Reshaping a nanobody against a DUF4258 domain-containing protein

The surface that the nanobody covers on this DUF4258 domain-containing protein is built from helices, short stretches of strand and adjoining loops, and it mixes hydrophobic side chains with charged ones. All structures and binding outcomes described here are computed predictions, and none comes from an assay.

Target sequence: MRIQSNLKPRDYTEKEVCRIINPKQRDLYIKHRVFPIDMYPSVTDDGKDIIVYIFLIEETKELFLQWLNHTLE

Starting nanobody (VHH): DVQLVESGGGSVQAGGSLRLSCAASGKISDIFVMGWFRQAPGKEREGVAAGYRLSGGTYYADSVKGRFTVSLDNAENTVYLQMNSLKPEDTALYYCAAIRQGNSEDDGRDRVDYWGQGTQVTVSS

Modelled complex:
């Protein structure tokens, strides 16, 4: 039996996406059925290893303001 | 670091317009989103409008959609808030906000990386 993936990766431009590294923000987006289209390892300026999650801005724009307002549940 | 300086606040009668400006300086290369929050007396600070610096995408609180317009001038590192059809309910201290790429992992209350000092907007009936 094959299980259908929720992930729909695609090519993107830098203008289409936002980069999310906050795990709580990522998990809340996924809870609302908004999934990343890409992810990759990176390093912050101060040398910390992180994973960058790429989300489409069009899919996250309303959730982002709710996140900032502490109303995203 | 980053400094945000707001201007353009003031008093206006209901139905009037004001335009807020916020100039960013310092280490601004990492600033991903700029926007506006407001806090009325006795209420919690709330996000009003925000814009993505690279894409130009914008977001608005439901209470201001159709009346407020956020815009960014990347050459001047300035974000604007055009406020039209102002209501007494819009009276608040308005803060400029900036959010970096690679936002903090802290799950505390402050998800904005940099705040301005605020500019007062007063709308009389």
């Amino acid at each position: 039996m094959r299980i259908q993936s929720n992930l729909k990766p695609r090519d993107y431009t830098e203008k289409e996406v936002c980069r999310i590294i906050n795990p709580k923000q990522r998990d809340l987006y996924i809870k609302h059925r908004v999934f990343p289209i890409d992810m990759y390892p990176s390093v912050t300026d101060d040398g910390k290893d992180i994973i960058v999650y790429i989300f489409l801005i069009e899919e996250t724009k309303e959730l982002f303001l709710q996140w900032l307002n502490h109303t995203l549940e | 670091d980053v400094q945000l300086v707001e201007s353009g606040g003031g008093s206006v009668q209901a139905g009037g317009s004001l335009r807020l400006s916020c100039a960013a300086s310092g280490k601004i290369s990492d600033i991903f989103v700029m926007g506006w929050f407001r806090q009325a007396p006795g209420k919690e600070r709330e996000g009003v409008a925000a814009g993505y610096r690279l894409s130009g995408g914008t977001y608005y609180a439901d209470s201001v959609k159709g009346r407020f317009t956020v815009s960014l001038d990347n050459a001047e590192n300035t974000v604007y808030l055009q406020m039209n059809s102002l209501k007494p309910e819009d009276t608040a201290l308005y803060y400029c906000a900036a959010i970096r790429q690679g936002n903090s992992e802290d799950d505390g209350r402050d998800r904005v990386d940099y705040w301005g000092q605020g500019t007062q907007v007063t709308v009389s009936s």

Residues are numbered sequentially along each chain, not by an antibody scheme. Every mutation is in the binder, and each variant is made from and compared with the working design, the best so far. Initially that is the starting nanobody, which has no reliable placement on the target.

1. Q: Could Arg109Tyr, at a CDR3 position with no known partner, boost predicted binding? A: No, binding likely stays level. Trading a positive charge for an aromatic ring leaves the binder's placement uncertain, and the arginine stays.

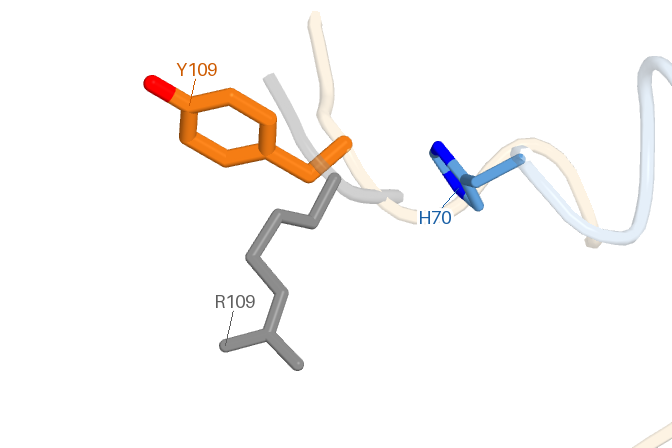
Arg109Tyr near target His70, with the old side chain gray, the new one orange and target residues blue. Here and below, any dashes link polar atoms that lie close in one sampled model; the discussion ignores those that don't recur across predictions.

2. Q: Is Asp30Asn, in a CDR1 loop with no established contacts, likely to strengthen binding? A: No, it is probably neutral. The amide keeps the shape of aspartate without its charge, but no dependable pose emerges and the mutation is dropped.

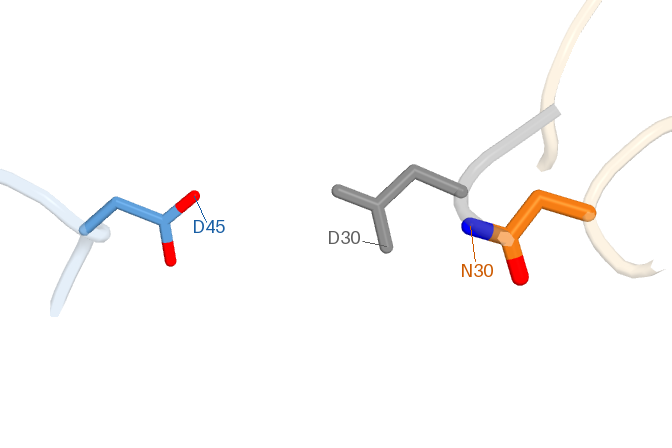
Asp30Asn, shown with target Asp45.

3. Q: Ser55 and Tyr59 lie in CDR2, neither with a defined contact. Is the variant with Ser55Glu and Tyr59Lys a stronger or weaker binder than the working design? A: Weaker, by prediction. Two charges arrive and a ring is lost, but with the pose unresolved, neither mutation can be singled out. Both are discarded.

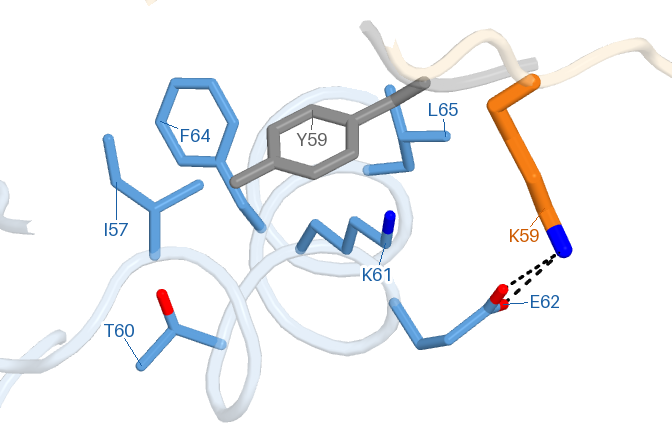
Tyr59Lys beside target Ile57, Lys61, Glu62, Phe64 and Leu65.

4. Q: Does Val33Arg, at a CDR1 position whose partners are unknown, gain or lose predicted affinity? A: It loses affinity in the model. A long, charged side chain may fit poorly where a compact hydrophobic one sat, though there is no trustworthy pose to confirm this. Valine stays.

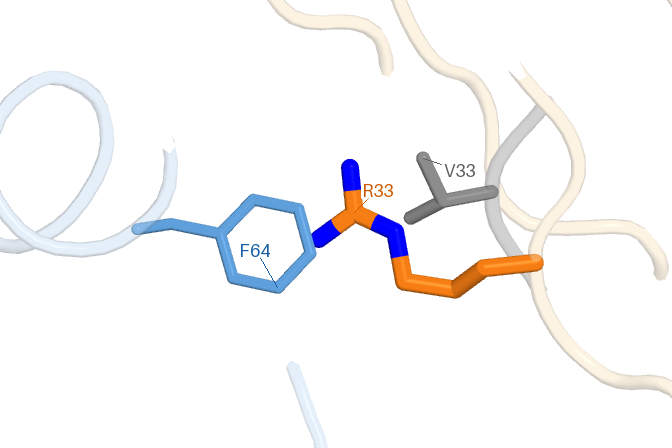
Val33Arg, shown with target Phe64.

5. Q: Can Phe32Thr in CDR1 and Ser55Phe in CDR2, both at positions without assigned contacts, be regarded as beneficial for engaging the target? A: No, the pair is predicted to be detrimental. One loop loses a ring and another gains one, yet the binder remains unplaced and the cause is unclear. Neither is kept.

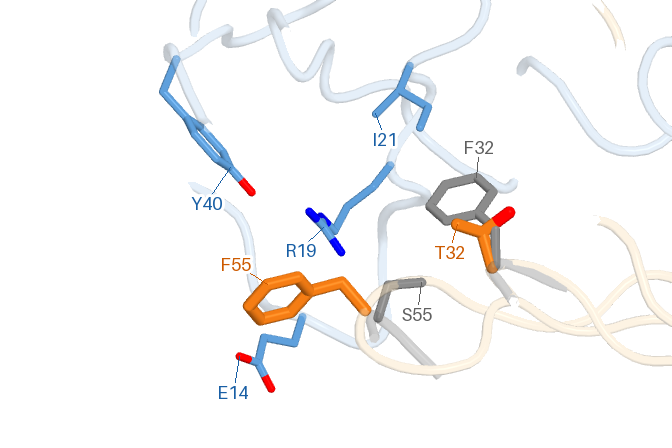
Phe32Thr and Ser55Phe near target Glu14, Arg19, Ile21 and Tyr40, with the old binder laid onto the new pose.

6. Q: Could Ser55Asp in CDR2 and Gly102Phe in CDR3, where the old residues have no settled partners, boost predicted binding? A: No, binding likely stays level. Asp55 grazes target Lys15, and Phe102 rests against target Arg19 and Ile21. These contacts look chemically reasonable but bring no computed advantage, so the working design stands.

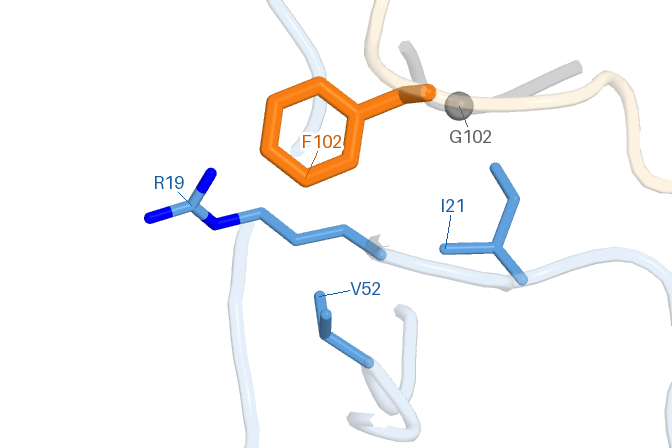
Gly102Phe beside target Arg19, Ile21 and Val52.

7. Q: Is Leu54Gly, which removes a CDR2 side chain with no established contact, likely to strengthen binding? A: No, it is probably neutral. The pose is still uncertain, so this says little about what leucine would do in a docked binder. Leu54 remains.

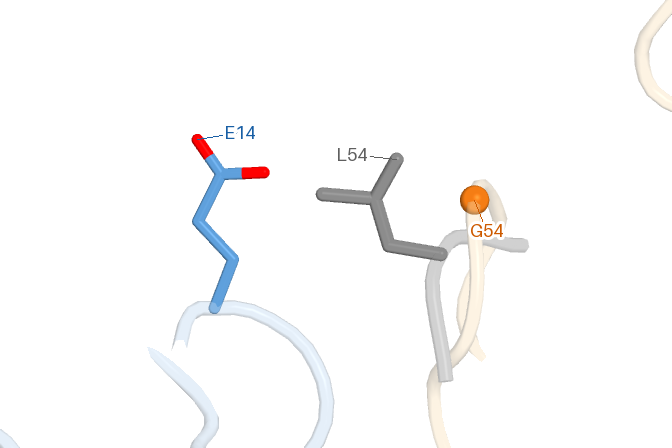
Leu54Gly, shown with target Glu14.

8. Q: Phe32 in CDR1 and Arg111 in CDR3 have no reliable contacts. Is the variant with Phe32Val and Arg111Ser a stronger or weaker binder? A: Neither, it is predicted to be about on par with the working design. Shrinking both side chains yields no clear binding mode, and the originals stay.

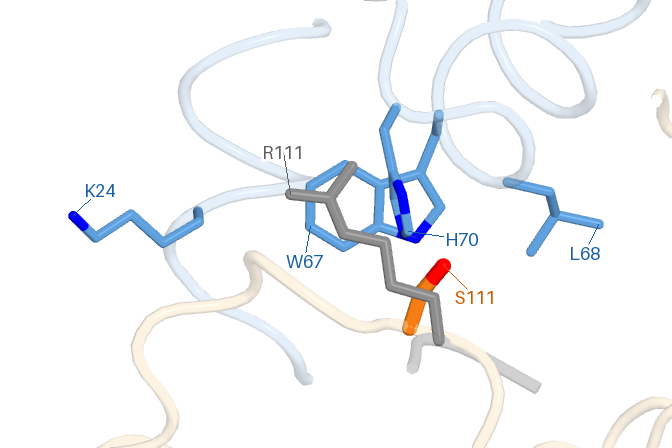
Arg111Ser near target Lys24, Trp67, Leu68 and His70.

9. Q: Does combining Ser55Tyr and Tyr59Arg, at CDR2 positions still lacking defined partners, gain or lose predicted affinity? A: Neither, modelled affinity is about conserved. Tyr55 lies against target Ile57 and hydrogen-bonds to Glu58 and Lys61. Arg59 packs against target Lys61 and Glu62, forming a salt bridge with the glutamate. Its charge also sits close to that of the lysine, which may offset the attraction. The pair is set aside.

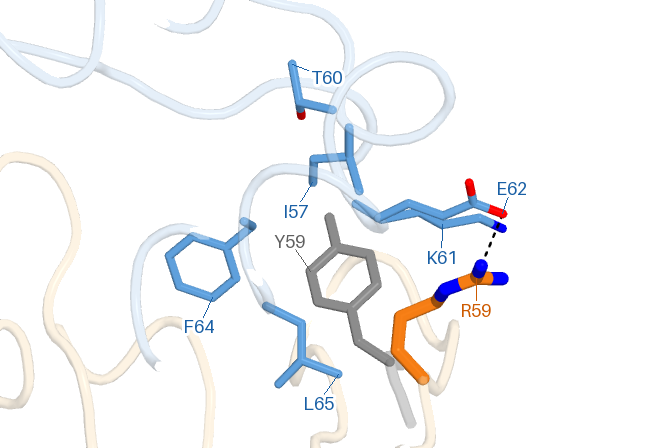
Tyr59Arg beside target Ile57, Lys61, Glu62, Phe64 and Leu65.

10. Q: Can Asn103Leu and Asp107Glu, in a CDR3 loop with no fixed position on the target, be regarded as beneficial? A: No, they are predicted to be inconsequential. Leu103 leans on target Lys48, while Glu107 finds no lasting partner. One small hydrophobic contact is apparently too little, and neither mutation is retained.

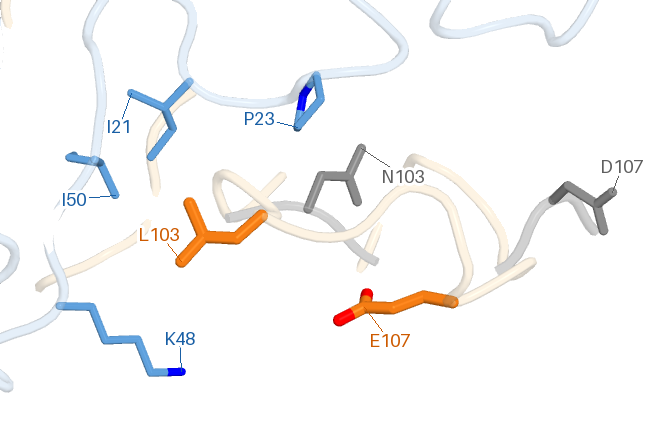
Asn103Leu and Asp107Glu near target Ile21, Pro23, Lys48 and Ile50, with the old binder laid onto the new pose.

11. Q: Could Gly57Thr in CDR2 and Glu105Thr in CDR3, both replacing residues without known contacts, boost predicted binding? A: Yes, they likely boost it greatly, and this variant becomes the working design. The binder's Thr57 packs against target Ile57 and hydrogen-bonds to target Glu58, while Thr105 makes a backbone hydrogen bond to target Asn22. Short polar side chains may help seat the two loops on separate parts of the surface, but the credit cannot be divided between them.

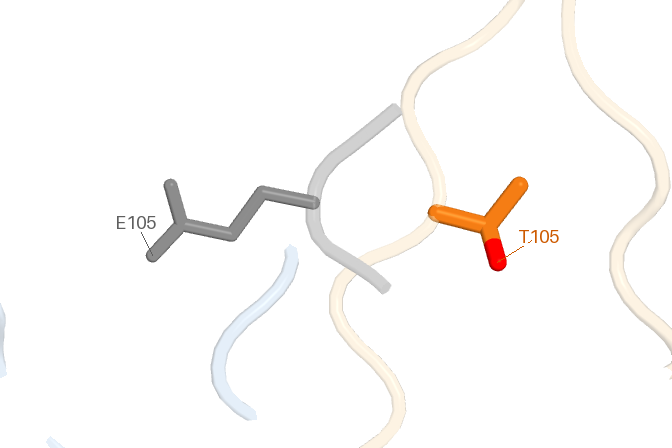
Glu105Thr, with the old binder laid onto the new pose and no target residue close enough to be drawn.

12. Q: In CDR2, Tyr52 packs against target Ile57 and Lys61, and Leu54 against target Glu14 and Lys15. Are Tyr52Phe and Leu54Trp together likely to strengthen binding? A: No, they probably weaken it greatly. Phe52 keeps both neighbors and adds target Phe64, and Trp54 meets the same residues as leucine, so the contacts do not explain the drop. The missing hydroxyl or the bulky indole could be responsible. Both mutations are rejected.

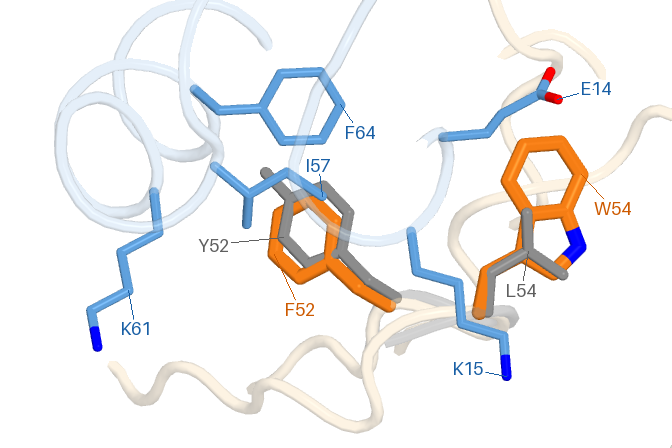
Tyr52Phe and Leu54Trp among target Glu14, Lys15, Ile57, Lys61 and Phe64.

13. Q: Ser104 in CDR3 rests on target Ile21. Is the Ser104Asp variant a stronger or weaker binder? A: Neither, it is predicted to roughly match the working design. Asp104 still meets Ile21, and the binder's Asp106 now packs against target Asn22. However, binder Asp107 loses its packing and salt bridge with target Lys24, and binder Arg111 loses its hydrogen bond to target His70. The loop seems to trade contacts without profit, so serine stays.

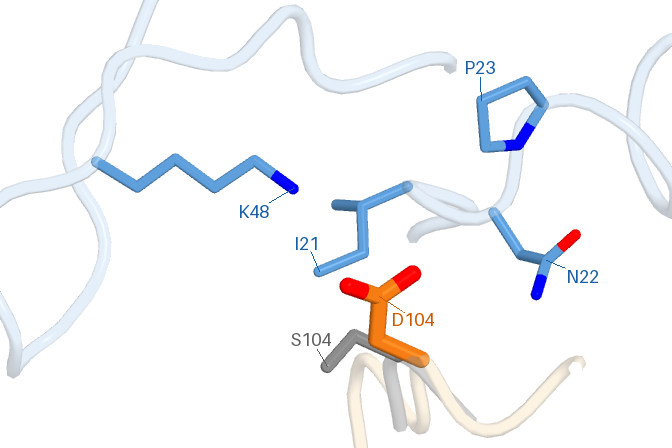
Ser104Asp near target Ile21, Asn22, Pro23 and Lys48.

14. Q: Asp106 in CDR3 only brushes target Asn22. Does Asp106Thr gain or lose predicted affinity? A: It loses affinity in the model and is dropped. Thr106 is just as marginal a contact. Binder Arg109 gains a backbone hydrogen bond to target His70, while binder Asp107 loses its packing and salt bridge with target Lys24. That bridge also vanishes in the neutral Ser104Asp variant, so it is an incomplete explanation. Asp106 may help shape the loop or supply useful negative charge.

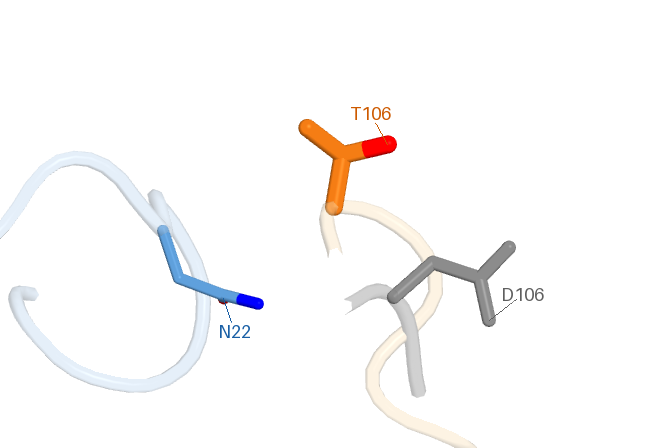
Asp106Thr beside target Asn22.

15. Q: The binder's Thr57 packs against target Ile57 and hydrogen-bonds to target Glu58. Can Thr57Ser be regarded as beneficial? A: No, it is predicted to be inconsequential. Serine keeps the hydrogen bond but, lacking the methyl group, loses the packing. Binder Thr58 gains a backbone hydrogen bond to target Lys61, and binder Asp107 stops packing against target Lys24. The hydroxyl probably matters more here than the methyl. Threonine is retained.

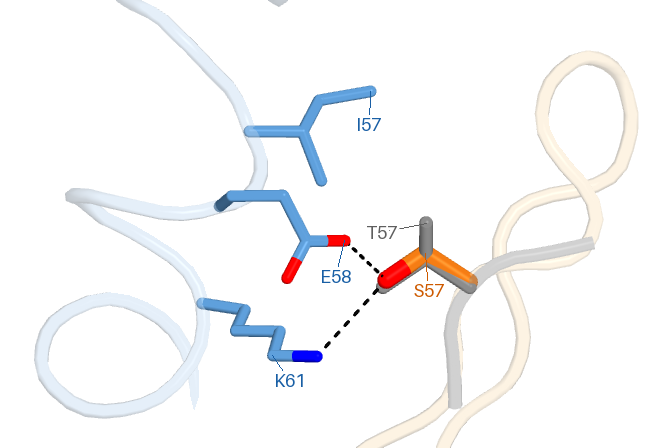
Thr57Ser near target Ile57, Glu58 and Lys61.

16. Q: Ala50 in CDR2 makes no lasting contact with the target. Could Ala50Tyr boost predicted binding? A: Yes, it likely boosts it greatly, and Tyr50 enters the working design. Its ring lies against target Phe64 and Leu65, and it hydrogen-bonds to the backbone of target Lys61. The likely benefit is that a previously idle position now reaches the hydrophobic face of this helix.

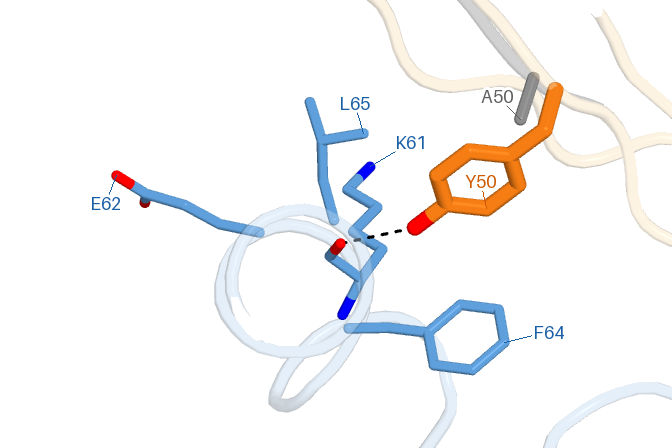
Ala50Tyr beside target Lys61, Glu62, Phe64 and Leu65.

17. Q: Tyr59 in CDR2 packs against target Lys61, Glu62 and Leu65, while Gly102 in CDR3 skims target Arg19 and Ile21. Are Tyr59Trp and Gly102Ala together likely to strengthen binding? A: No, they probably weaken it greatly. Trp59 loses Glu62, and Ala102 grazes only Ile21. Binder Ser104 gains a backbone hydrogen bond to target Asn22, but framework Gly47 loses one to target Asn69. Added bulk at either position may shift the binder, though neither is tested alone. Both are discarded.

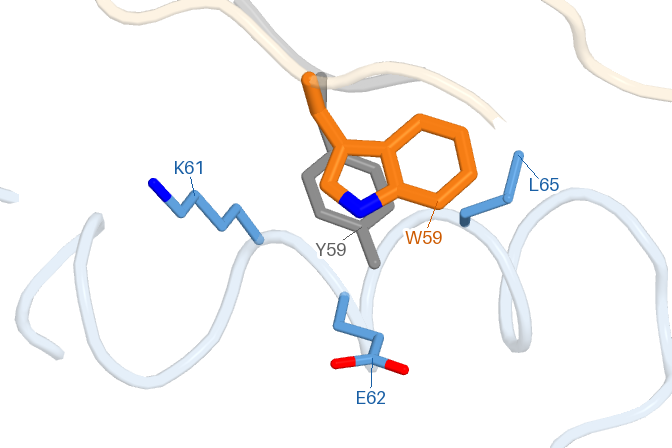
Tyr59Trp beside target Lys61, Glu62 and Leu65.

18. Q: Tyr50 contacts target Phe64, Leu65 and the Lys61 backbone, while Gly108 in CDR3 has no steady partner. Is the variant with Tyr50Thr and Gly108Gln a stronger or weaker binder? A: Stronger, by prediction, and it becomes the working design. Thr50 only brushes target Leu65 and Leu68, and Gln108 makes no lasting contact. The gains lie elsewhere: binder Phe32 packs against target Ile57, binder Tyr52 against target Lys61, and binder Ser104 forms a backbone hydrogen bond to target Asn22. Binder Asp107 loses its packing on target Lys24. A smaller residue at 50 may let its neighbors settle closer, or Gln108 may steady CDR3; the two effects cannot be separated.

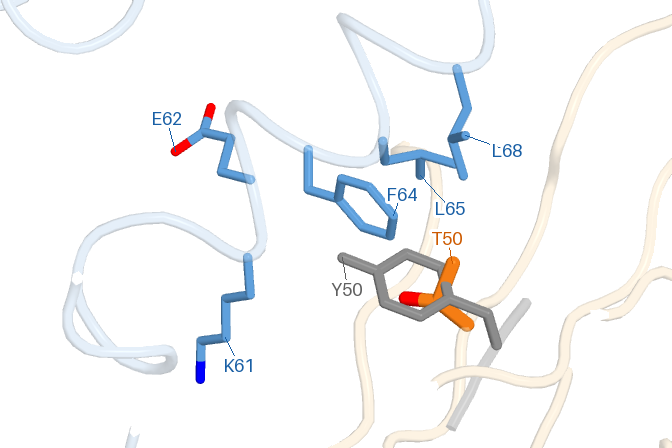
Tyr50Thr near target Lys61, Glu62, Phe64, Leu65 and Leu68.

19. Q: Ser55 in CDR2 rests on target Lys15, and Val112 in CDR3 lightly touches target Leu68. Does combining Ser55Gln and Val112Pro gain or lose predicted affinity? A: It loses affinity in the model. Gln55 keeps Lys15 and adds target Ile57, while Pro112 has no steady contact. Binder Leu54 comes away from target Glu14 and Lys15, and the salt bridge between binder Asp107 and target Lys24 breaks. Glutamine may displace its neighbor, or proline may distort CDR3. Neither is kept.

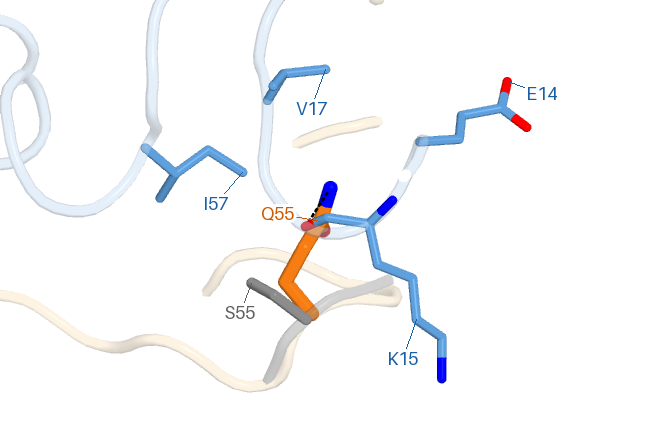
Ser55Gln near target Glu14, Lys15, Val17 and Ile57.

The best design overall is variant 18, which differs from the start by Ala50Thr, Gly57Thr, Glu105Thr and Gly108Gln. It is predicted to bind far better than the starting nanobody, and its interface is modelled with confidence.

Final sequence: DVQLVESGGGSVQAGGSLRLSCAASGKISDIFVMGWFRQAPGKEREGVATGYRLSGTTYYADSVKGRFTVSLDNAENTVYLQMNSLKPEDTALYYCAAIRQGNSTDDQRDRVDYWGQGTQVTVSS

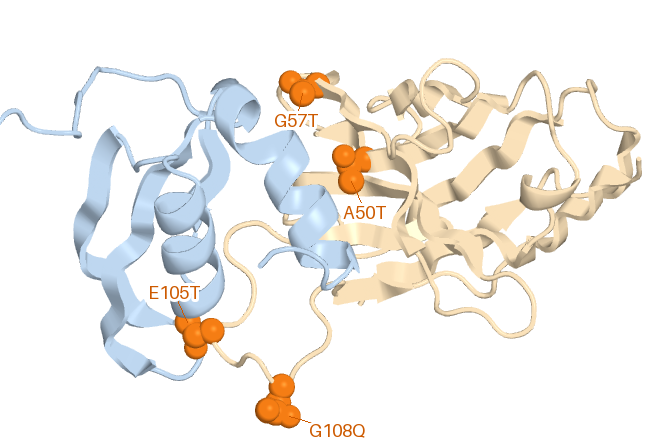
The whole final complex, with the target pale blue, the binder pale orange and side chains that differ from the start as orange spheres.

What does this target want from a binder? The predictions favor hydrophobic and aromatic side chains along the helical stretch from target Ile57 to Leu68. Binder Phe32 and Tyr52 cover Ile57, Val33 meets Phe64, Tyr59 spans Lys61, Glu62 and Leu65, and Ile99 and framework Phe37 meet Leu68. A small hydroxyl side chain at binder position 57 suits target Glu58. Position 50 does better with tyrosine than with alanine, and better still with threonine when Gln108 accompanies it. Nearby, binder Leu54 and Ser55 cover target Lys15.

In CDR3, the predictions favor compact residues lying along target Arg19 to Asn22. Binder Gly102 pairs backbone to backbone with Arg19, Ser104 makes a backbone hydrogen bond to Asn22, and Thr105 packs against Ile21. The binder's acidic Asp107 pairs with target Lys24, and its Arg111 engages target Trp67 and His70 despite lying close to that lysine's charge.

The single mutations to avoid are Val33Arg and Asp106Thr. Once the binder is seated, the predictions also disfavor Tyr52Phe with Leu54Trp, Tyr59Trp with Gly102Ala, and Ser55Gln with Val112Pro. Each of these pairs enlarges a residue already at the interface, which suggests caution about extra bulk there, although no one mutation can be blamed.